Antibody design against a Planctomycete cytochrome C

Much of this site on the Planctomycete cytochrome C from Caldithrix abyssi consisted of loops, in which charges and amides lay among a few nonpolar side chains. The chemical problem was to cover the nonpolar groups while replacing the hydrogen bonds that polar groups lose when water is displaced. All structures and binding changes described here were computational predictions rather than observations.

Target sequence: MYFKIFIMLFVSILFWHCEKNITTQCEVQPTIKPTLSSIQTEVFNGYCVSCHSGAAASGNLDLSPASAYSNLVNVPSSASSLMRVLPGNSDQSYLIKRLIGADGELIMPPAGRLPQNFIEAVQQWIDEGAKNN

Starting antibody Fv: VH: DVQLQESGPSLVKPSQTLSLTCSVTGDSIDDGGWSWIRKFPGNRLEYMGFVGHKDYKLYNPSLKSRISITRDTSKNQYYLDLNSVTTEDTATYYCANSSFRYWGQGTLVTVSA VL: DIVLTQSPATLSVTPGNSVSLSCRASQSIKKSLHWYQQKSHESPRLLIKYASKLASGIPSRFSGSGSGTDFTLSINSVETEDFGMYFCQQRFEIPYTFGGGTKLEIK

A model of the two together, with the target as the first chain:
């Protein structure tokens, strides 16, 4: 009686743990993908468009869904010699410098550094070619 | 699924222009960036430059006076023109996307009288 | 331009043994160092991204490490299909540059 109950409880605990670890729904957060559409939703819309949208966008950088790609990719930065986004090169993309606070730059957004996995998704999107995807 | 393929002459005379085409299937060249790389005899690789979105061009400074990289988005092709070639431009020429994940098979161009 | 110096120029190894290949940059490139394999009559094949990230479809016996100026590509238990040329590349600044290569050959 007790031996069978103990085995069933132990097996149930293992299945419960594995099932929760397998599904991203258990984390109750959307996963970010290294695509522009995902970055638009999770990064630009969530953290950036409050200051970076419309005709009065800070730094003439409009990160709204309709404008983000044309405002970023192969566009010279007004604040440095770098492009805003250089396809295939996140290290030479000014957007990344501002997200991580590199080379003495103040971090964007001003409220604090984005989650590391969000920054990595932007880096990977750029390094994979900065496609309009 | 993305494929790149170089085409053009295998022999070019000194002082002429070397002209190559890269044909792309499985992806659009209208966005992103699209590169040329060459490999000399003796295994030295040289990044030549790219063309990308908004027709932005990026050239290796060592080639700046002689190189032109252009594209035709209606044909999904991009091009290399290297002017005033010498025997030192003999190399295998590759096209690749800006992530360097997808490469053409390479084409040997010999510059000889 | 950033110069990448690969050593050794040639490395002879018996299949089954492990090897390490070195790439040294003339200035810090942080982690912006990538590794390629090129076999005879083939195009370069991306192995490692950003010093240590394994590219898609590359066997786990390949690994990379390093940051700043000193970088290492490691191959655990070399297989006969691994022989060929290995190149490092920096994408830290324009122009992108490559190392001179290491030839991995059978001992």
């Amino acid at each position: 009686m007790y031996f069978k109950i103990f085995i069933m409880l132990f097996v149930s605990i293992l299945f419960w743990h594995c099932e929760k670890n397998i599904t991203t729904q258990c984390e109750v957060q959307p996963t970010i993908k290294p695509t522009l559409s995902s970055i638009q939703t999770e990064v630009f819309n969530g953290y950036c468009v409050s200051c970076h949208s419309g005709a009065a966008a800070s730094g003439n950088l409009d990160l709204s869904p309709a404008s983000a790609y044309s405002n970023l990719v192969n566009v010279p930065s007004s604040a440095s010699s770098l492009m805003r986004v250089l396809p295939g090169n996140s290290d030479q993309s000014y957007l990344i410098k501002r997200l991580i606070g590199a080379d003495g730059e103040l971090i964007m957004p001003p409220a604090g550094r984005l989650p590391q996995n969000f920054i990595e998704a932007v880096q990977q999107w750029i390094d994979e070619g900065a496609k309009n995807n | 699924d993305v494929q790149l393929q170089e085409s053009g002459p295998s022999l070019v005379k000194p002082s002429q222009t070397l002209s190559l085409t890269c044909s792309v299937t499985g992806d659009s060249i209208d966005d992103g960036g699209w590169s040329w790389i060459r490999k000399f005899p003796g295994n030295r690789l040289e990044y030549m430059g790219f063309v990308g979105h908004k027709d932005y061009k990026l050239y290796n400074p060592s080639l700046k006076s002689r190189i032109s990289i252009t594209r035709d988005t209606s044909k999904n092709q991009y091009y290399l023109d290297l002017n005033s070639v010498t025997t030192e431009d003999t190399a295998t020429y590759y096209c690749a996307n800006s992530s360097f994940r997808y490469w053409g098979q390479g084409t040997l161009v010999t510059v000889s009288a | 331009d950033i110069v990448l110096t690969q050593s050794p120029a040639t490395l002879s190894v018996t299949p089954g043994n492990s090897v390490s290949l070195s790439c040294r940059a003339s200035q810090s490139i942080k982690k912006s160092l990538h590794w390629y394999q090129q076999k005879s009559h083939e195009s370069p094949r991306l192995l490692i991204k950003y010093a240590s990230k394994l590219a898609s479809g590359i066997p786990s016996r390949f690994s990379g490490s390093g940051s700043g100026t000193d970088f290492t590509l490691s191959i655990n238990s070399v297989e006969t299909e691994d022989f060929g040329m290995y190149f490092c590349q920096q994408r830290f600044e324009i122009p992108y540059t490559f190392g001179g290569g290491t030839k991995l050959e059978i001992k």

Antibody residues carry the label HC (heavy chain) or LC (light chain), and unlabelled residues belong to the target. Numbering is sequential along each chain. Each design was compared with the parent sequence, the best found up to that point.

The first design, HC G32S with LC Y96H, greatly reduced predicted binding. In the parent sequence, the backbone of HC Gly32 hydrogen-bonded to Tyr69, while LC Tyr96 lay against Asn89 and hydrogen-bonded to it. The variant could not be placed reliably. Glycine fits spaces and backbone angles that other residues cannot, and histidine has less reach than tyrosine, so either mutation might have been responsible.

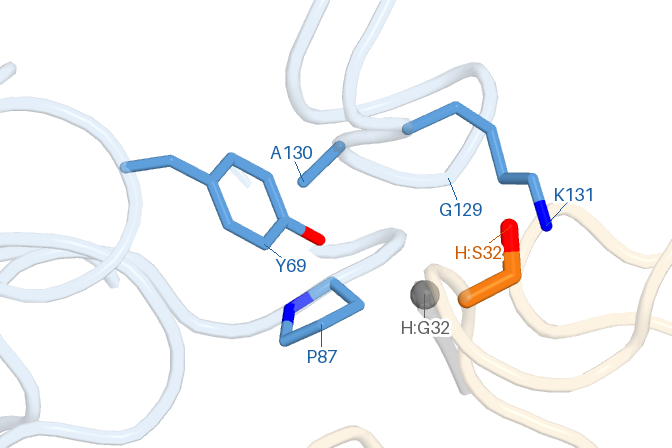
HC G32S is laid onto the parent pose near Tyr69 and Lys131, with the old side chain gray, the new one orange and target residues blue. These views use one predicted model apiece and draw its polar contacts as dashes; the discussion ignores those that don't recur across predictions.

With HC G33D/Y56R and LC Y50V, computed binding went down sharply, and no dependable pose emerged. HC Gly33 had grazed Pro87 and Gly129, HC Tyr56 had covered Asn74 and Met83, and LC Tyr50 had hydrogen-bonded to Asp127. Placing charges beside nonpolar groups was plausibly costly, as was losing the hydroxyl that served Asp127.

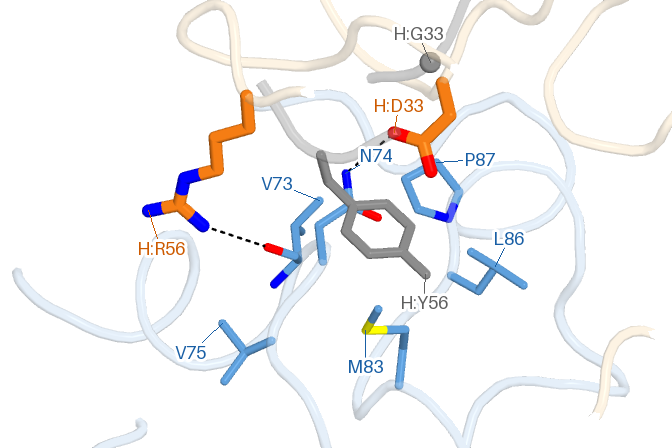
HC Y56R and G33D are shown with Asn74, Met83, Leu86 and Pro87.

HC H53F with LC R91S came out ahead in the prediction and became the parent sequence. HC Phe53 kept the histidine's contacts with Tyr69 and Val73 and its backbone hydrogen bond to Asn74, and also reached Ser70. A less polar ring may have suited that patch. LC Ser91 made the same backbone bond to Asn89 as arginine had, without the bulk or charge.

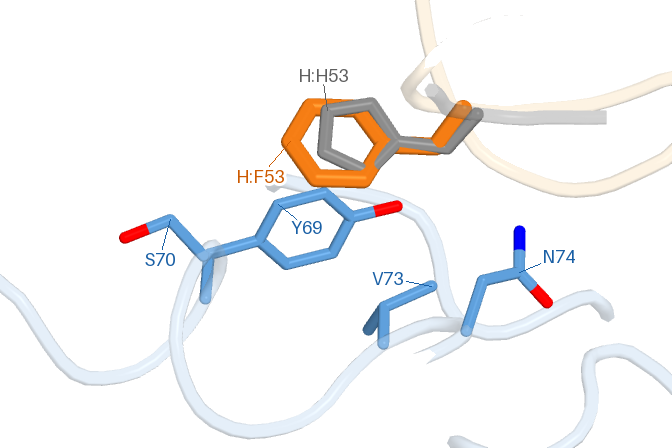
HC H53F is shown with Tyr69, Ser70, Val73 and Asn74.

Predicted binding improved with HC G33A/Y56F/S98A, and all three were carried forward. HC Ala33 rested on Pro87, which glycine had only brushed. HC Phe56 stayed against Asn74 and Met83, and HC Ala98 against Pro87, so shedding their hydroxyls may have made burial cheaper. The backbone bond to Asn74 passed from HC Phe53 to HC Gly32, HC Phe50 gained contact with Asn74, and LC Tyr96 no longer lay against Asn89.

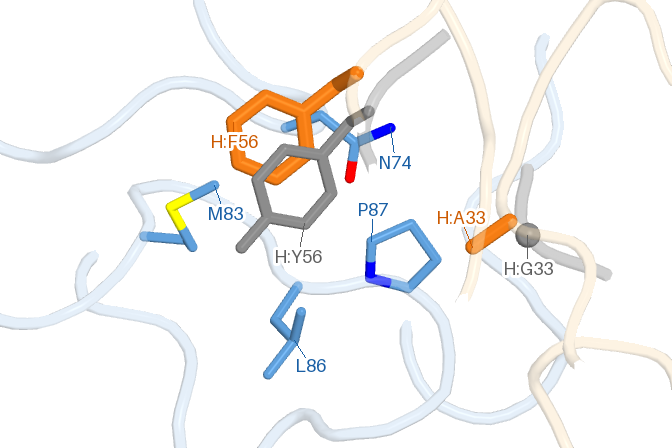
HC Y56F and G33A are shown with Asn74, Met83, Leu86 and Pro87.

HC K54N/S99A with LC F92H also raised computed binding, giving a new parent sequence. HC Ala99 met Glu128 as serine had, and HC Asn54 gave up the lysine's faint contact with Ser70. LC His92 lost a backbone bond to Gln92, while HC Phe53 recovered its bond to Asn74. These small exchanges did not clearly explain the gain.

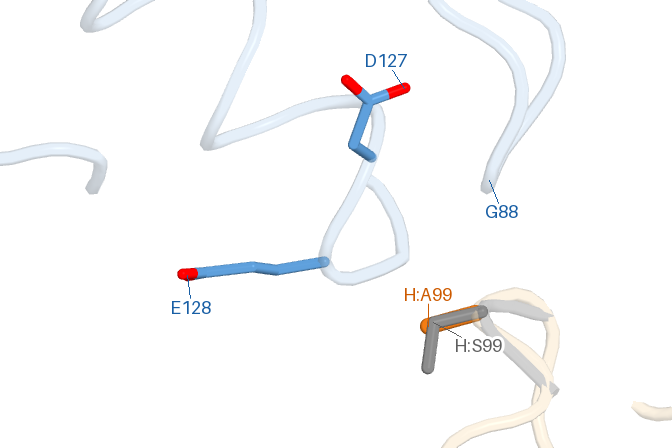
HC S99A is shown with Gly88, Asp127 and Glu128.

For HC G32D/F53G/A98Q, predicted binding was far weaker, and the pose was uncertain. The mutations put a charge where HC Gly32 approached Tyr69, removed the ring covering Tyr69 and Ser70, and set a long amide beside Pro87. Any of these could have spoiled the fit.

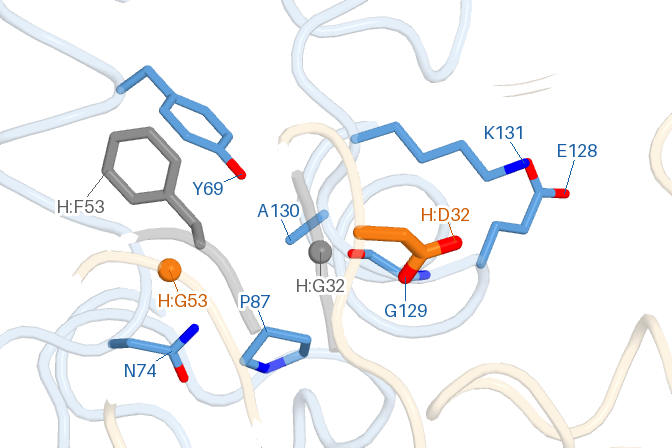
HC G32D and F53G are shown with Tyr69, Asn74, Pro87 and Lys131.

HC A99S with LC A55L/H92F left predicted binding essentially unchanged, so the parent sequence stayed. HC Ser99 still met Glu128, LC Phe92 only skimmed Gln92, and LC position 55 remained out of steady contact. Two mutations from the preceding gain had been reversed, suggesting that neither was essential.

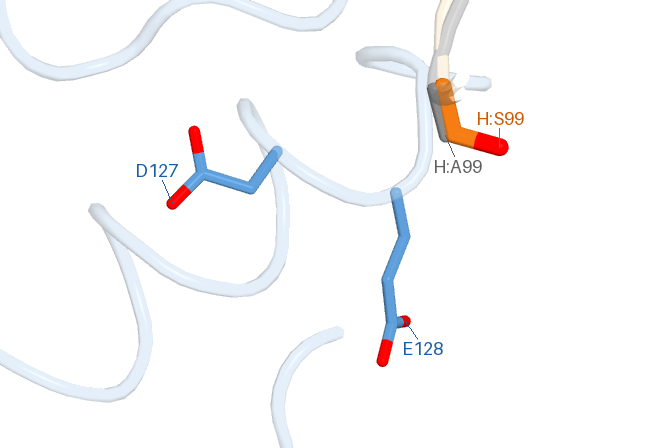
HC A99S is shown with Asp127 and Glu128.

HC A33V with LC H92L fell far behind in the prediction. HC Val33 still touched Pro87, and LC Leu92 gained contact with Asp91 and a backbone bond to Gln92. However, HC Asp31 no longer lay against Tyr69 and Asn132, and HC Gly32 lost its bond to Tyr69. The branched valine may have displaced its neighbors in the loop, outweighing the added contacts.

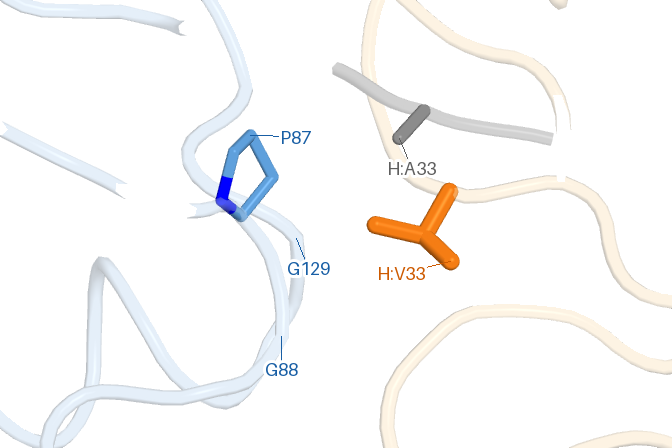
HC A33V is shown with Pro87, Gly88 and Gly129.

Computed binding held level with HC D30A and LC S91T, which were not retained. HC position 30 had no lasting target contact with either residue. LC Thr91 bonded to Asn89 through its backbone, an interaction that needed no particular side chain.

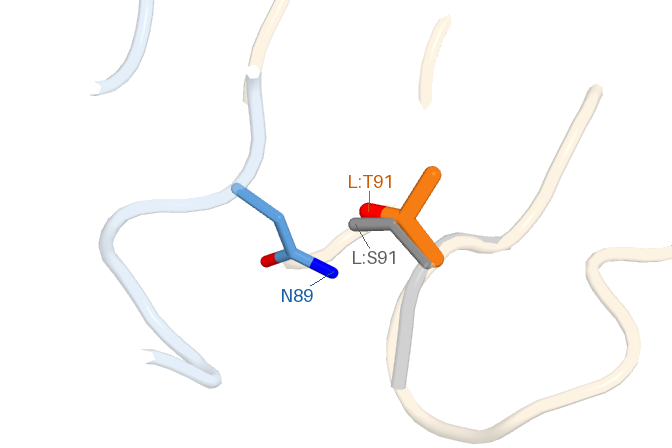
LC S91T is shown with Asn89.

HC S28L/F50R likewise made little difference to predicted binding and was set aside. HC Leu28 preserved the backbone bond to Lys131. HC Arg50 traded the phenylalanine's contact with Leu86 for a hydrogen bond to the Pro87 backbone, perhaps an even exchange.

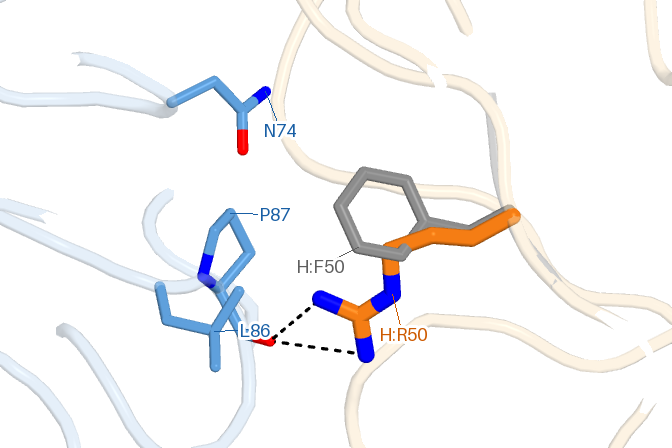
HC F50R is shown with Asn74, Leu86 and Pro87.

HC S28D/D31S with LC S91P was expected to hurt binding. The backbone bonds from HC position 28 and LC position 91 survived. HC Ser31 remained against Tyr69, Lys131 and Asn132, but offered Lys131 neutral hydrogen bonds in place of a salt bridge. That lost charge pair was a likely cause, although the other mutations may have contributed.

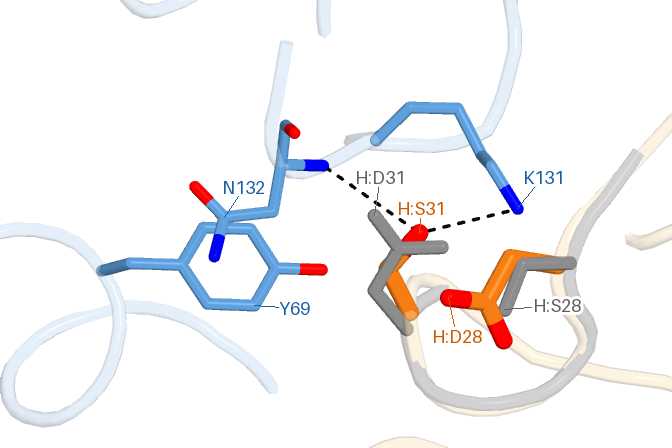
HC D31S and S28D are shown with Tyr69, Lys131 and Asn132.

Predicted binding dropped steeply with HC D31T/G32F, for which no trustworthy pose was found. Threonine could not reproduce the salt bridge from HC Asp31 to Lys131, and a phenyl ring probably had little room where HC Gly32 had bonded to Tyr69.

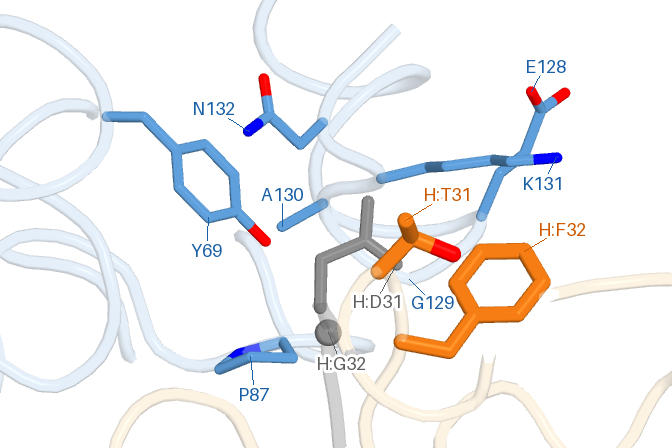
HC D31T and G32F are shown with Tyr69, Lys131 and Asn132.

HC F53N/A98N with LC S91Q finished about even in the prediction and was not adopted. HC Asn53 kept touching Tyr69 and hydrogen-bonded to the Val73 backbone, while HC Asn98 bonded to the Pro87 backbone. LC Gln91 kept the bond to Asn89. The new bonds may have offset the losses, which included the HC Phe53 interactions with Ser70 and Asn74, the HC Ala99 contact with Glu128, and the LC Ser32 bond to Asp91.

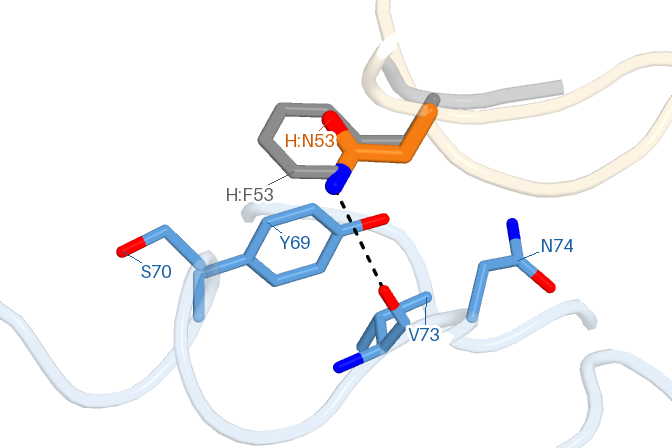
HC F53N is shown with Tyr69, Ser70, Val73 and Asn74.

HC D31E/F56I/A99P lowered computed binding greatly. HC Glu31 held Asn132 but lost Tyr69 and the Lys131 salt bridge, and HC Ser28 also released Lys131. Charge alone therefore seemed insufficient without the right side-chain length. HC Ile56 lost Met83, a further possible cost, although HC Pro99 added contact with Asp127.

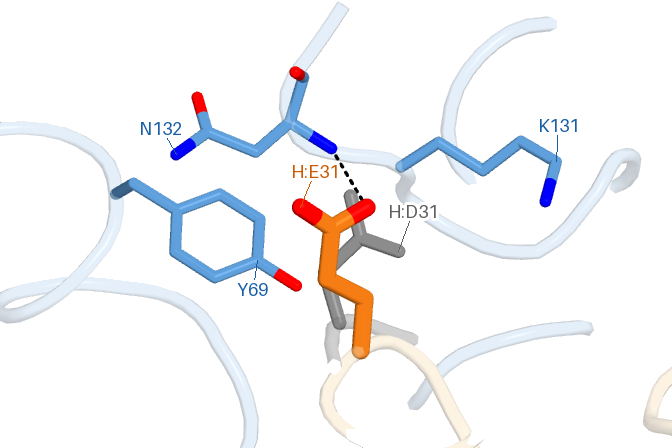
HC D31E is shown with Tyr69, Lys131 and Asn132.

With HC F50I/F56W and LC K30R, predicted binding was weaker. HC Ile50 no longer reached Leu86, while HC Trp56 extended to it and kept Asn74 and Met83. LC Arg30, like lysine, paired with Asp103 and sat near the like-charged Lys97. The larger ring may have been a poor substitute for two separate phenylalanines.

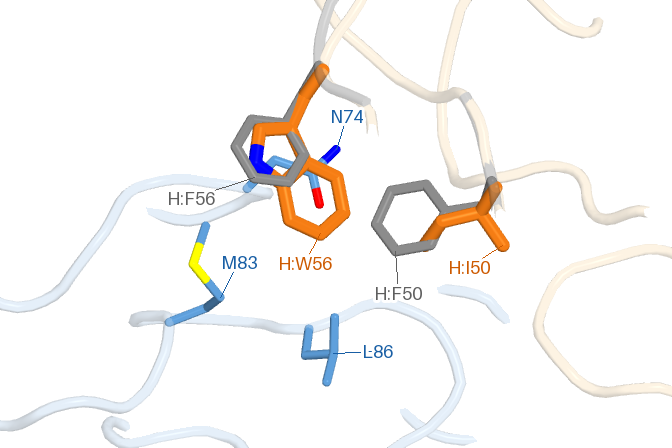
HC F56W and F50I are shown with Asn74, Met83 and Leu86.

HC G32A with LC Y50N greatly reduced predicted binding. HC Ala32 kept the backbone bond to Tyr69 and added one to Asn74. LC Asn50 still bonded to Asp127, but lost the tyrosine's bond to the Ser90 backbone and its ring contacts with Asp91 and Asp127. The LC Lys30 salt bridge to Asp103 also disappeared. These losses could explain the result, though strain from replacing glycine remained possible.

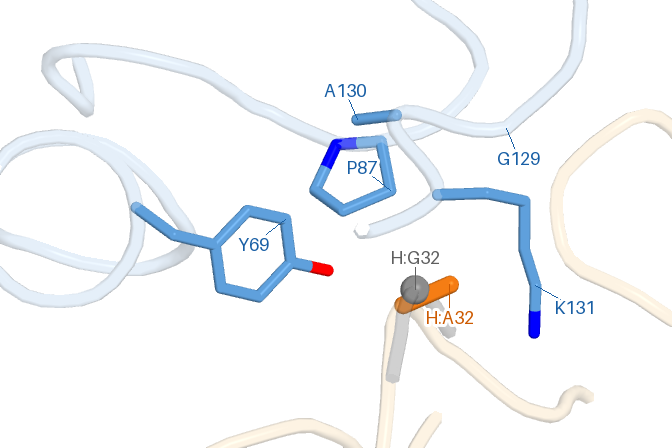
HC G32A is shown with Tyr69, Pro87 and Lys131.

The best design overall was the fifth, which carried HC G33A/H53F/K54N/Y56F/S98A/S99A and LC R91S/F92H. Its modelled interface was confident, and its predicted binding was far stronger than that of the starting antibody.

Final sequence: VH: DVQLQESGPSLVKPSQTLSLTCSVTGDSIDDGAWSWIRKFPGNRLEYMGFVGFNDFKLYNPSLKSRISITRDTSKNQYYLDLNSVTTEDTATYYCANAAFRYWGQGTLVTVSA VL: DIVLTQSPATLSVTPGNSVSLSCRASQSIKKSLHWYQQKSHESPRLLIKYASKLASGIPSRFSGSGSGTDFTLSINSVETEDFGMYFCQQSHEIPYTFGGGTKLEIK

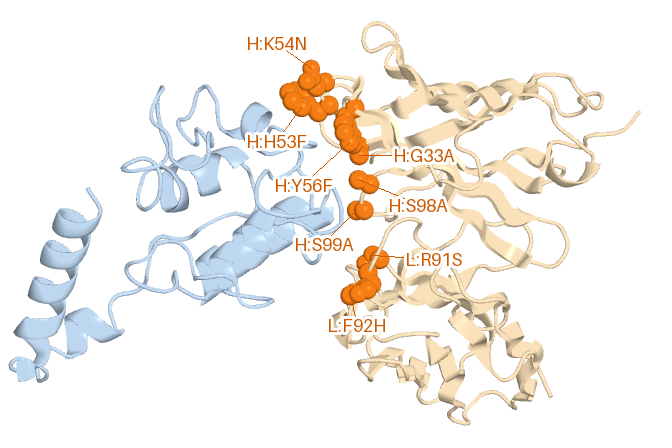
The final complex is shown with the target pale blue, the antibody pale orange and the side chains that differ from the start as orange spheres.

Because mutations always came in groups, the preferences at single positions remained inferences. The predictions favored an acidic anchor at Lys131, supplied by HC Asp27 and the short side chain of HC Asp31, followed by glycine at HC 32 beside Tyr69 and alanine at HC 33 on Pro87. Phenylalanines at HC 50, 53 and 56 suited Leu86, Tyr69 and Met83, respectively, and alanine at HC 98 suited Pro87. Polar alternatives at HC 50, 53 and 98 were tolerated when they hydrogen-bonded to the target backbone.

On the light chain, the favored design kept LC Tyr50 against Asp91 and Asp127, LC Tyr96 at Asn89, LC Ser32 at Asp91 and LC Lys30 at Asp103. The backbone contacts at HC 28 and LC 91 allowed more freedom. The predictions argued against any side chain at HC 32, anything larger than alanine at HC 33, replacing HC Asp31, and removing the aromatic ring at HC 56 or LC 50.